Substitutions in a minibinder against a heavy-metal-associated domain

The starting design is a 74-residue minibinder of three helices, set against a heavy-metal-associated domain-containing protein from Bacteroidota.

Target sequence: MKLKTLMLLPLLWLFTAAFTPPATETIVIKTTIYCDHCKICETCGELLINQLYNEKGIKNIELDEKAMTIKVVYSTKKTSADKIKQAIAALGYDADEVKAKPEAVAKLGGCCLKK

Starting binder sequence: PSPQARAFARHTFKIIDLILNGEPELALRETEMHIESTAAAIEDPDLDDDEREEKEMILTASRIIALIIEEIIN

Here is the predicted structure of the unmutated complex.
């Protein structure tokens, strides 16, 4: 190993420090809020959002019912995108690739169920 | 108000809507789930003092709401 190659190892260690993730991140999650036959469709979304605020590290949640997306601002020190998706699935809704938990879907109100 | 406080206010209006549309048992179940999750969230040792105080106020309000719904059902 040449001396010049050995000097690259300290520079690589410095680059790892420069790539630390930010303290907060934003994710947009595709969900399916089933709202056929329900005159109060926004109720399902509001119940989901209210529960989700009790997950560790949540800073802000914005629901777009037309796009079926949930925008979540969260602390990367306290949670992660995967944990947020699992929490949404545990409440009975799809979260990108994570499918709603069947037992949670069974507890949803009639108009919030998948048809 | 904080984002969570706004979400709780909107949720409370939806709980009232459920009751008025003949779904008081669903309203109670949702309120009880929220009480449980809020009580669990308060136990987080990393929670800021301001966040803890807010969640404690929400928990107290939710418990009162649950009692009111129980009276409506009975």
């Amino acid at each position: 190993m040449k001396l010049k190659t050995l000097m690259l190892l300290p520079l690589l260690w410095l680059f790892t420090a420069a790539f630390t993730p930010p303290a907060t991140e934003t994710i947009v999650i595709k969900t399916t809020i089933y709202c056929d036959h329900c005159k109060i469709c926004e109720t399902c979304g509001e119940l989901l959002i209210n529960q989700l605020y009790n997950e560790k590290g949540i800073k802000n949640i914005e629901l777009d019912e037309k796009a079926m997306t949930i925008k979540v601002v969260y602390s990367t020190k306290k949670t992660s995108a995967d944990k947020i998706k699992q929490a949404i699935a545990a409440l009975g809704y799809d979260a990108d690739e994570v499918k709603a938990k069947p037992e949670a879907v069974a507890k949803l109100g009639g108009c919030c169920l998948k048809k | 108000p904080s984002p969570q406080a706004r979400a709780f206010a909107r949720h409370t209006f939806k709980i009232i809507d459920l009751i008025l549309n003949g779904e008081p048992e669903l309203a109670l179940r949702e309120t009880e789930m929220h009480i449980e999750s809020t009580a669990a969230a308060i136990e987080d040792p990393d929670l800021d003092d301001d966040e803890r105080e807010e969640k404690e106020m929400i928990l107290t309000a939710s418990r009162i709401i649950a009692l009111i719904i129980e009276e409506i059902i009975n």

All structures and binding effects described here are computed, not measured. The binder's first helix lies along the target from Glu42 to Asn54, passing Thr43, Glu46, Leu47, Asn50 and Tyr53. Its second helix meets target Leu47, Asn50, Gln51 and Asn54, while the following loop and third helix reach target Tyr53, Lys56 and Lys59. Each round alters the current lead, the best design so far, which at first is the starting design.

Round 1. E30K/A41K places two lysines on the binder's second helix, where Glu30 rests against target Leu47 and Ala41 against target Asn54. The binder carrying them is predicted to underperform the current lead by a wide margin and is set aside. No reliable bound structure emerges. A long, charged side chain may suit neither the leucine surface nor the space an alanine occupied.

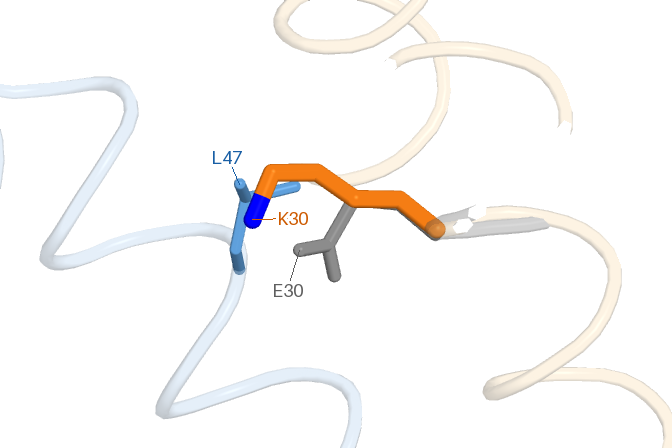
E30K beside target Leu47, with the old side chain in gray, the new one in orange and target residues in blue. Each close-up shows one of several predicted models, with close polar atoms joined by dashes; only those that persist from model to model count as bonds in the text.

Round 2. P3I/R10K alters the first helix, where Pro3 lies against target Tyr53 and Arg10 packs along target Glu46 and forms a salt bridge with it. The substitutions sharply reduce predicted affinity, and the model cannot place the binder with confidence. Lysine keeps the charge but lacks arginine's broad guanidinium group, and isoleucine lacks proline's rigid ring, so either could be responsible.

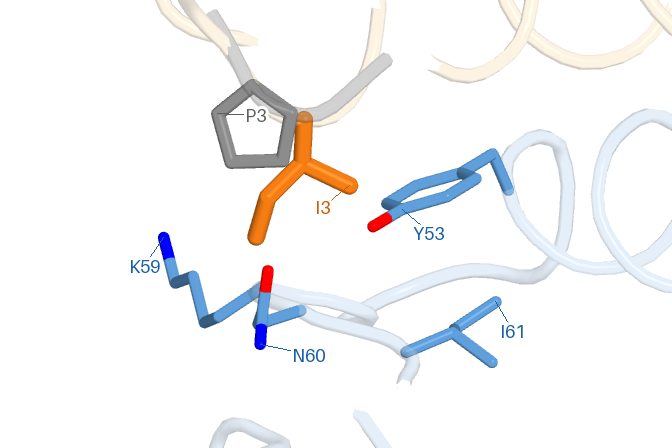
P3I with target Tyr53, Lys59, Asn60 and Ile61.

Round 3. Q4E/E30N changes binder Gln4, which touches target Tyr53 and hydrogen-bonds to target Asn54, and binder Glu30, which touches target Leu47. Predicted affinity stands above that of the current lead, and both substitutions are carried forward. Glu4 stays on Tyr53 but loses the hydrogen bond, while binder Lys55 gains one to Asn54. Asn30 remains against Leu47. Removing a charge beside this hydrophobic residue plausibly helps, although the two effects cannot be separated.

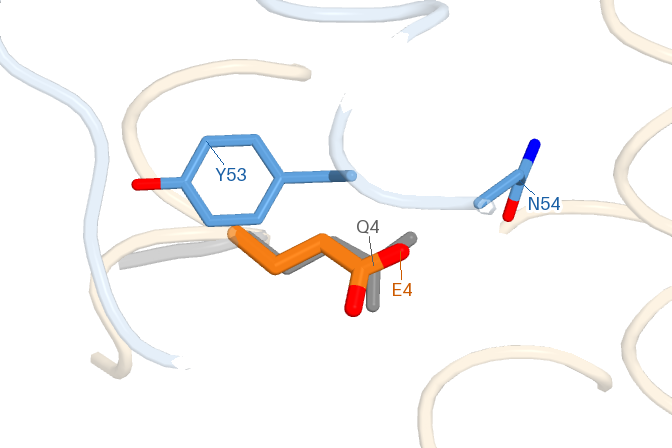
Q4E with target Tyr53 and Asn54.

Round 4. F8L/K55S replaces binder Phe8, which only grazes target Asn50, and binder Lys55, which hydrogen-bonds to target Asn54 and the backbone of Tyr53. Modelled binding trails far behind that of the current lead, and the variant's position on the target is uncertain. Serine is probably too short to make the lysine's bonds. Phe8 may also matter, perhaps by supporting the binder's own fold.

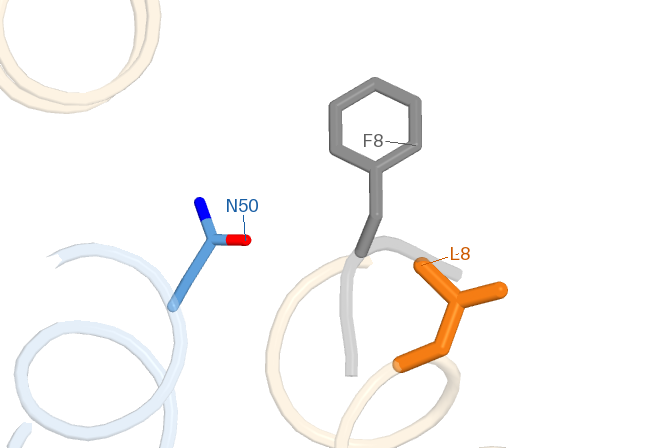
F8L beside target Asn50.

Round 5. E4P/N30E changes binder Glu4, on target Tyr53, and returns binder Asn30, on target Leu47, to glutamate. There is reason to expect much weaker binding, and no dependable arrangement of the complex is found. The charge is back beside Leu47, but the starting design accommodated it, so a second consecutive proline at the head of the first helix may share the blame.

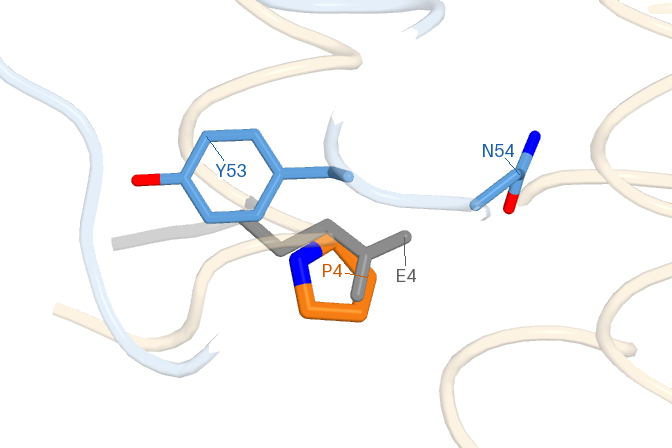
E4P with target Tyr53 and Asn54.

Round 6. E4P/H34A again replaces binder Glu4 on target Tyr53, now together with binder His34, which packs against and hydrogen-bonds to target Asn50. Predicted binding deteriorates severely, leaving no trustworthy docked structure. Alanine has neither the reach nor the polar atoms of histidine, which could leave Asn50 poorly covered, though Pro4 is also suspect.

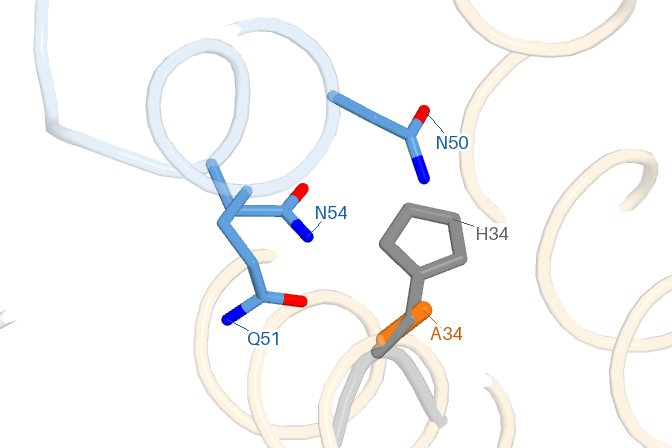
H34A with target Asn50, Gln51 and Asn54.

Round 7. F8L/K14E alters binder Phe8, in light contact with target Asn50, and binder Lys14, which lies across target Thr43 and Glu46. This variant is expected to fall far short of the current lead, and the model settles on no clear binding mode. Glu14 would bring a negative charge close to target Glu42 and Glu46, making repulsion a likely cause. The cost of Leu8 remains unknown.

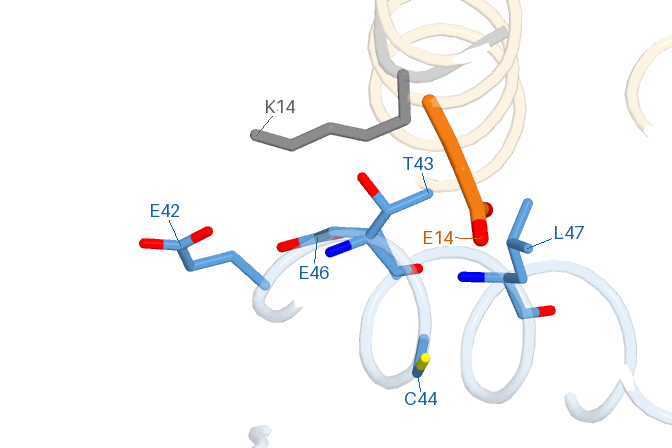
K14E with target Glu42, Thr43, Glu46 and Leu47.

Round 8. N30E/H34A changes residues a turn apart on the second helix, Asn30 on target Leu47 and His34 on target Asn50. The pair greatly lowers computed affinity, and no convincing complex forms. Poor results now accompany Glu30 and Ala34 even without Pro4. Adding charge at Leu47 while stripping a partner from Asn50 may loosen this helix's hold.

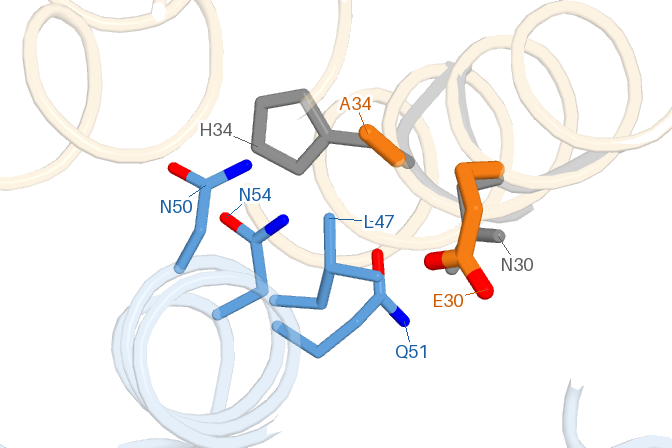
H34A and N30E with target Leu47, Asn50, Gln51 and Asn54.

Round 9. F8P/M33E replaces binder Phe8, at the edge of target Asn50, and binder Met33, which rests on target Gln51. Expected affinity lies far below that of the current lead, with the binder's placement unresolved. Proline within a helix removes a backbone hydrogen bond and may kink it, while glutamate puts a charge where methionine offered a flexible, nonpolar surface.

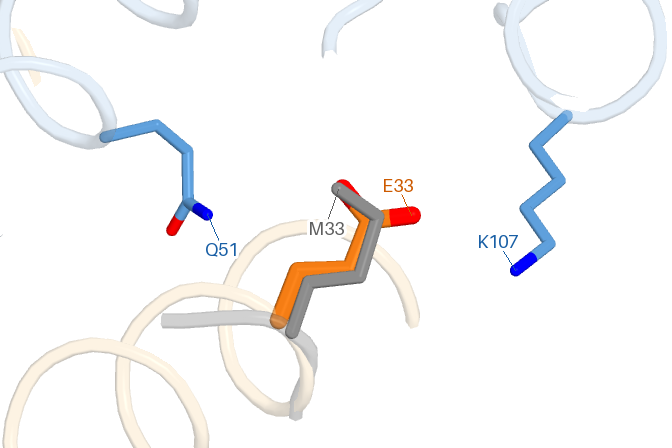
M33E with target Gln51 and Lys107.

Round 10. E4D/R10K keeps both charges while changing binder Glu4, on target Tyr53, and binder Arg10, salt-bridged to target Glu46. Binding by this variant is predicted to lag far behind, and no reliable contacts can be assigned. Lys10 also appeared in round 2, which suggests that Glu46 needs arginine's shape as well as its charge. The substitution has not been tested alone, however.

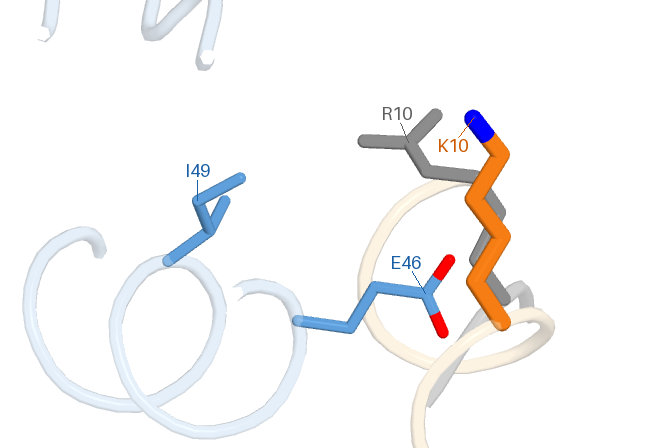
R10K with target Glu46 and Ile49.

Round 11. L18E/D44V alters binder Leu18, which packs against target Thr43, and Asp44, a binder loop residue salt-bridged to target Lys56. The calculations point to much weaker binding and give no well-defined complex. Each substitution mismatches its surroundings: glutamate brings charge to a nonpolar contact, and valine cannot pair with a lysine's charge. Either might explain the loss.

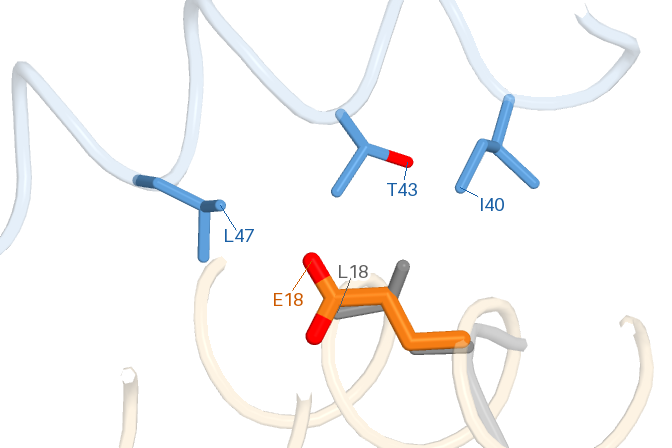
L18E with target Ile40, Thr43 and Leu47.

Round 12. P3E/H34A replaces binder Pro3, here touching target Tyr53 and Asn60, and binder His34, the partner of target Asn50. Modelled binding worsens greatly, and the docking is again uncertain. Ala34 has now fared badly with different companions, strengthening the suspicion that it is too small. Losing the proline ring against Tyr53 may add to the damage.

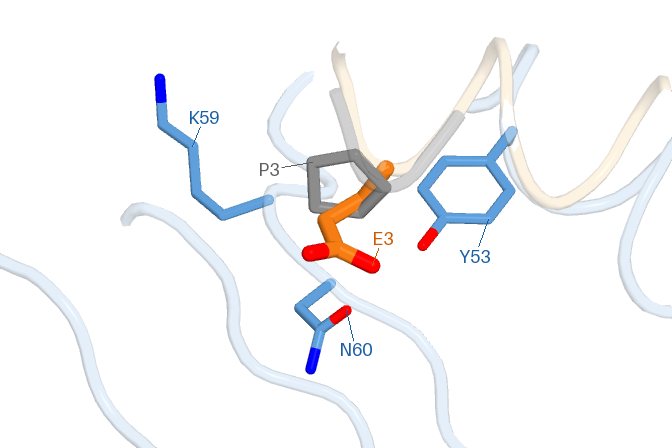
P3E with target Tyr53, Lys59 and Asn60.

Round 13. D17E/H34Q changes binder Asp17, which has no persistent target contact, and binder His34, which packs against and hydrogen-bonds to target Asn50. The variant is predicted to outperform the current lead, and both substitutions are kept. Gln34 still covers Asn50, though without the hydrogen bond, and Glu17 finds no steady partner. The backbone at binder Ala7 and Phe8 now hydrogen-bonds to Asn50, and binder His11 touches target Glu46. Binder Pro3, Ser37 and Glu51 lose their links to target Asn60, Gln51 and Lys59, respectively. Glutamine may let Asn50 settle against the first helix, while glutamate may stabilize that helix better than aspartate does.

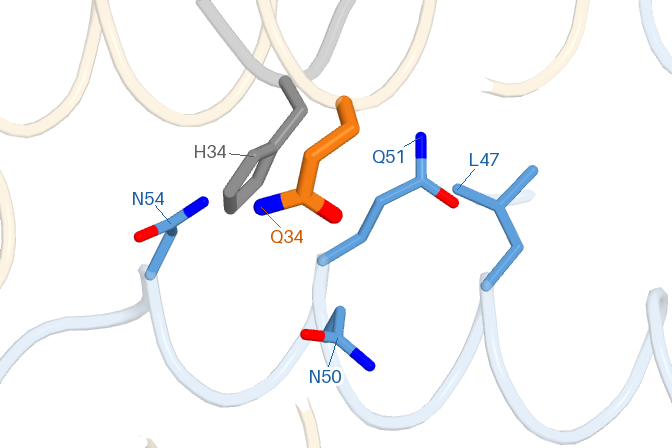
H34Q with target Leu47, Asn50, Gln51 and Asn54.

Round 14. E4A/K14R replaces binder Glu4, on target Tyr53, and binder Lys14, which here touches target Thr43 and forms a salt bridge with target Glu42. The substitutions are roughly neutral for predicted affinity and are not retained. Ala4 still touches Tyr53. Arg14 lies across Glu42, Thr43 and Glu46 but makes no salt bridge. Elsewhere, binder Gln34 gains a hydrogen bond to target Asn50, and salt bridges trade places: binder Asp48 pairs with target Lys78, while binder Glu23 releases target Lys39. The gains and losses appear to balance.

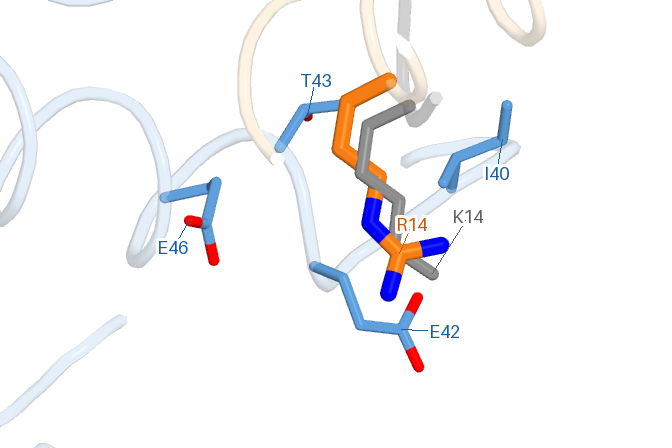
K14R with target Ile40, Glu42, Thr43 and Glu46.

Round 15. E4A/Q34A trims binder Glu4, on target Tyr53, and binder Gln34, on target Asn50, to alanine. Computed affinity drops far below that of the current lead, and no credible bound structure is obtained. Since Ala4 was tolerated alongside Arg14, Ala34 is the likelier cause. Together with the histidine and glutamine results, this suggests that Asn50 needs a side chain large enough to cover it.

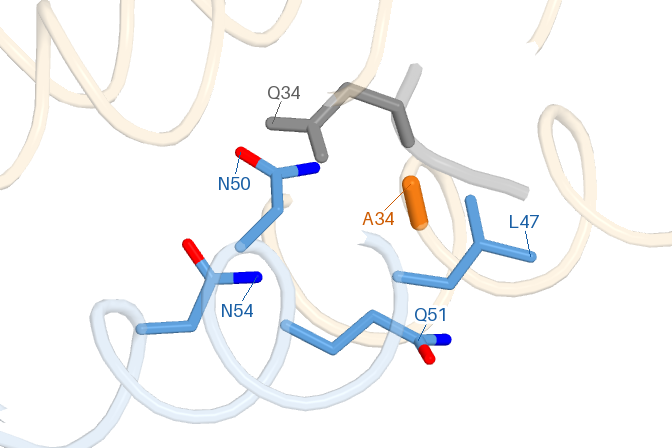
Q34A with target Leu47, Asn50, Gln51 and Asn54.

Round 16. E4G/R10G removes the side chains of binder Glu4, on target Tyr53, and binder Arg10, paired with target Glu46. Predicted binding is far poorer than that of the current lead, and the binder has no settled position. Glycine cannot make the salt bridge, and two such flexible residues probably destabilize the first helix as well.

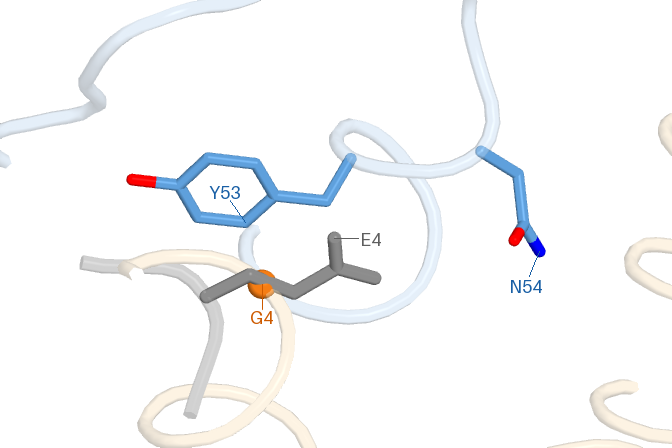
E4G with target Tyr53 and Asn54.

Round 17. H11F/F13L changes binder His11, which packs against target Glu46, Leu47 and Asn50, and binder Phe13, which makes no lasting target contact. There is reason to expect stronger binding, and this variant becomes the current lead. Phe11 touches the same residues as the histidine, Leu13 makes no steady target contact, and binder Glu23 loses its packing and salt bridge with target Lys39. A larger, nonpolar ring plausibly fits Leu47 better, although Leu13 could contribute through the binder's fold.

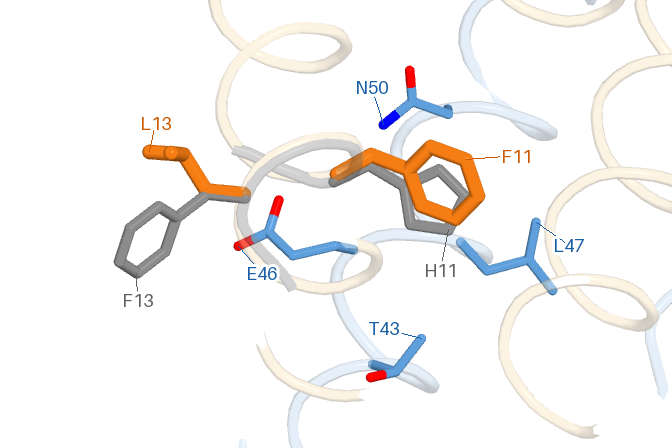
H11F and F13L with target Thr43, Glu46, Leu47 and Asn50.

The design from round 17 is the best overall. It carries Q4E/H11F/F13L/D17E/E30N/H34Q and is predicted to bind far better than the starting design, with a confidently modelled interface.

Final binder sequence: PSPEARAFARFTLKIIELILNGEPELALRNTEMQIESTAAAIEDPDLDDDEREEKEMILTASRIIALIIEEIIN

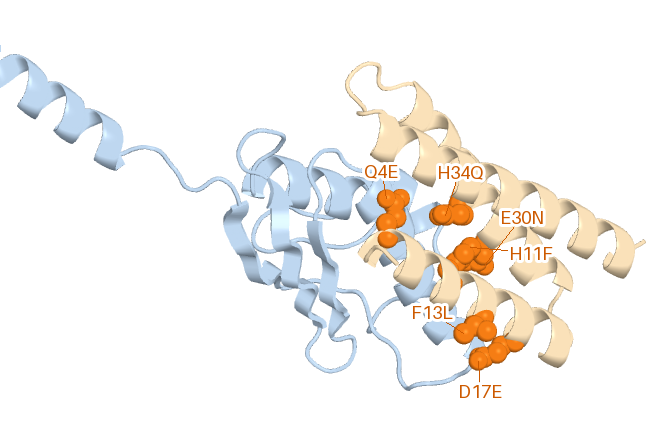
The final complex, with the target in pale blue, the binder in pale orange and side chains that differ from the start as orange spheres.

The predictions favor a binder that covers target Leu47 and Asn50 with uncharged side chains. Binder Phe11 spans both, Met33 now rests on Leu47, Asn30 has moved to target Thr43, and Gln34 covers Asn50, which also hydrogen-bonds to the first helix's backbone. On the acidic side, the favored partners are positive: binder Arg10 for target Glu46, and lysine or arginine at position 14 near target Glu42. Binder Glu17 ends up near Glu42 too, a like-charge pairing that may be a liability.

Around this center, the modelled interface uses nonpolar binder residues, with Leu18 and Leu26 on target Ile40, and Pro3 and Ala7 on target Tyr53. Binder Ser37, Thr38 and Lys55 hydrogen-bond to target Asn54, and binder Asp44 and Glu51 pair with target Lys56 and Lys78. Position 4 can take glutamine, glutamate or alanine.

Because substitutions came in pairs, the cautions are inferences. The predictions most consistently disfavor alanine at binder position 34, and they also argue against replacing Arg10, Pro3 or Phe8, shortening Lys55, removing the charge of Asp44, placing charge at 30, adding acids at 14, 18 or 33, and introducing proline or glycine into the first helix.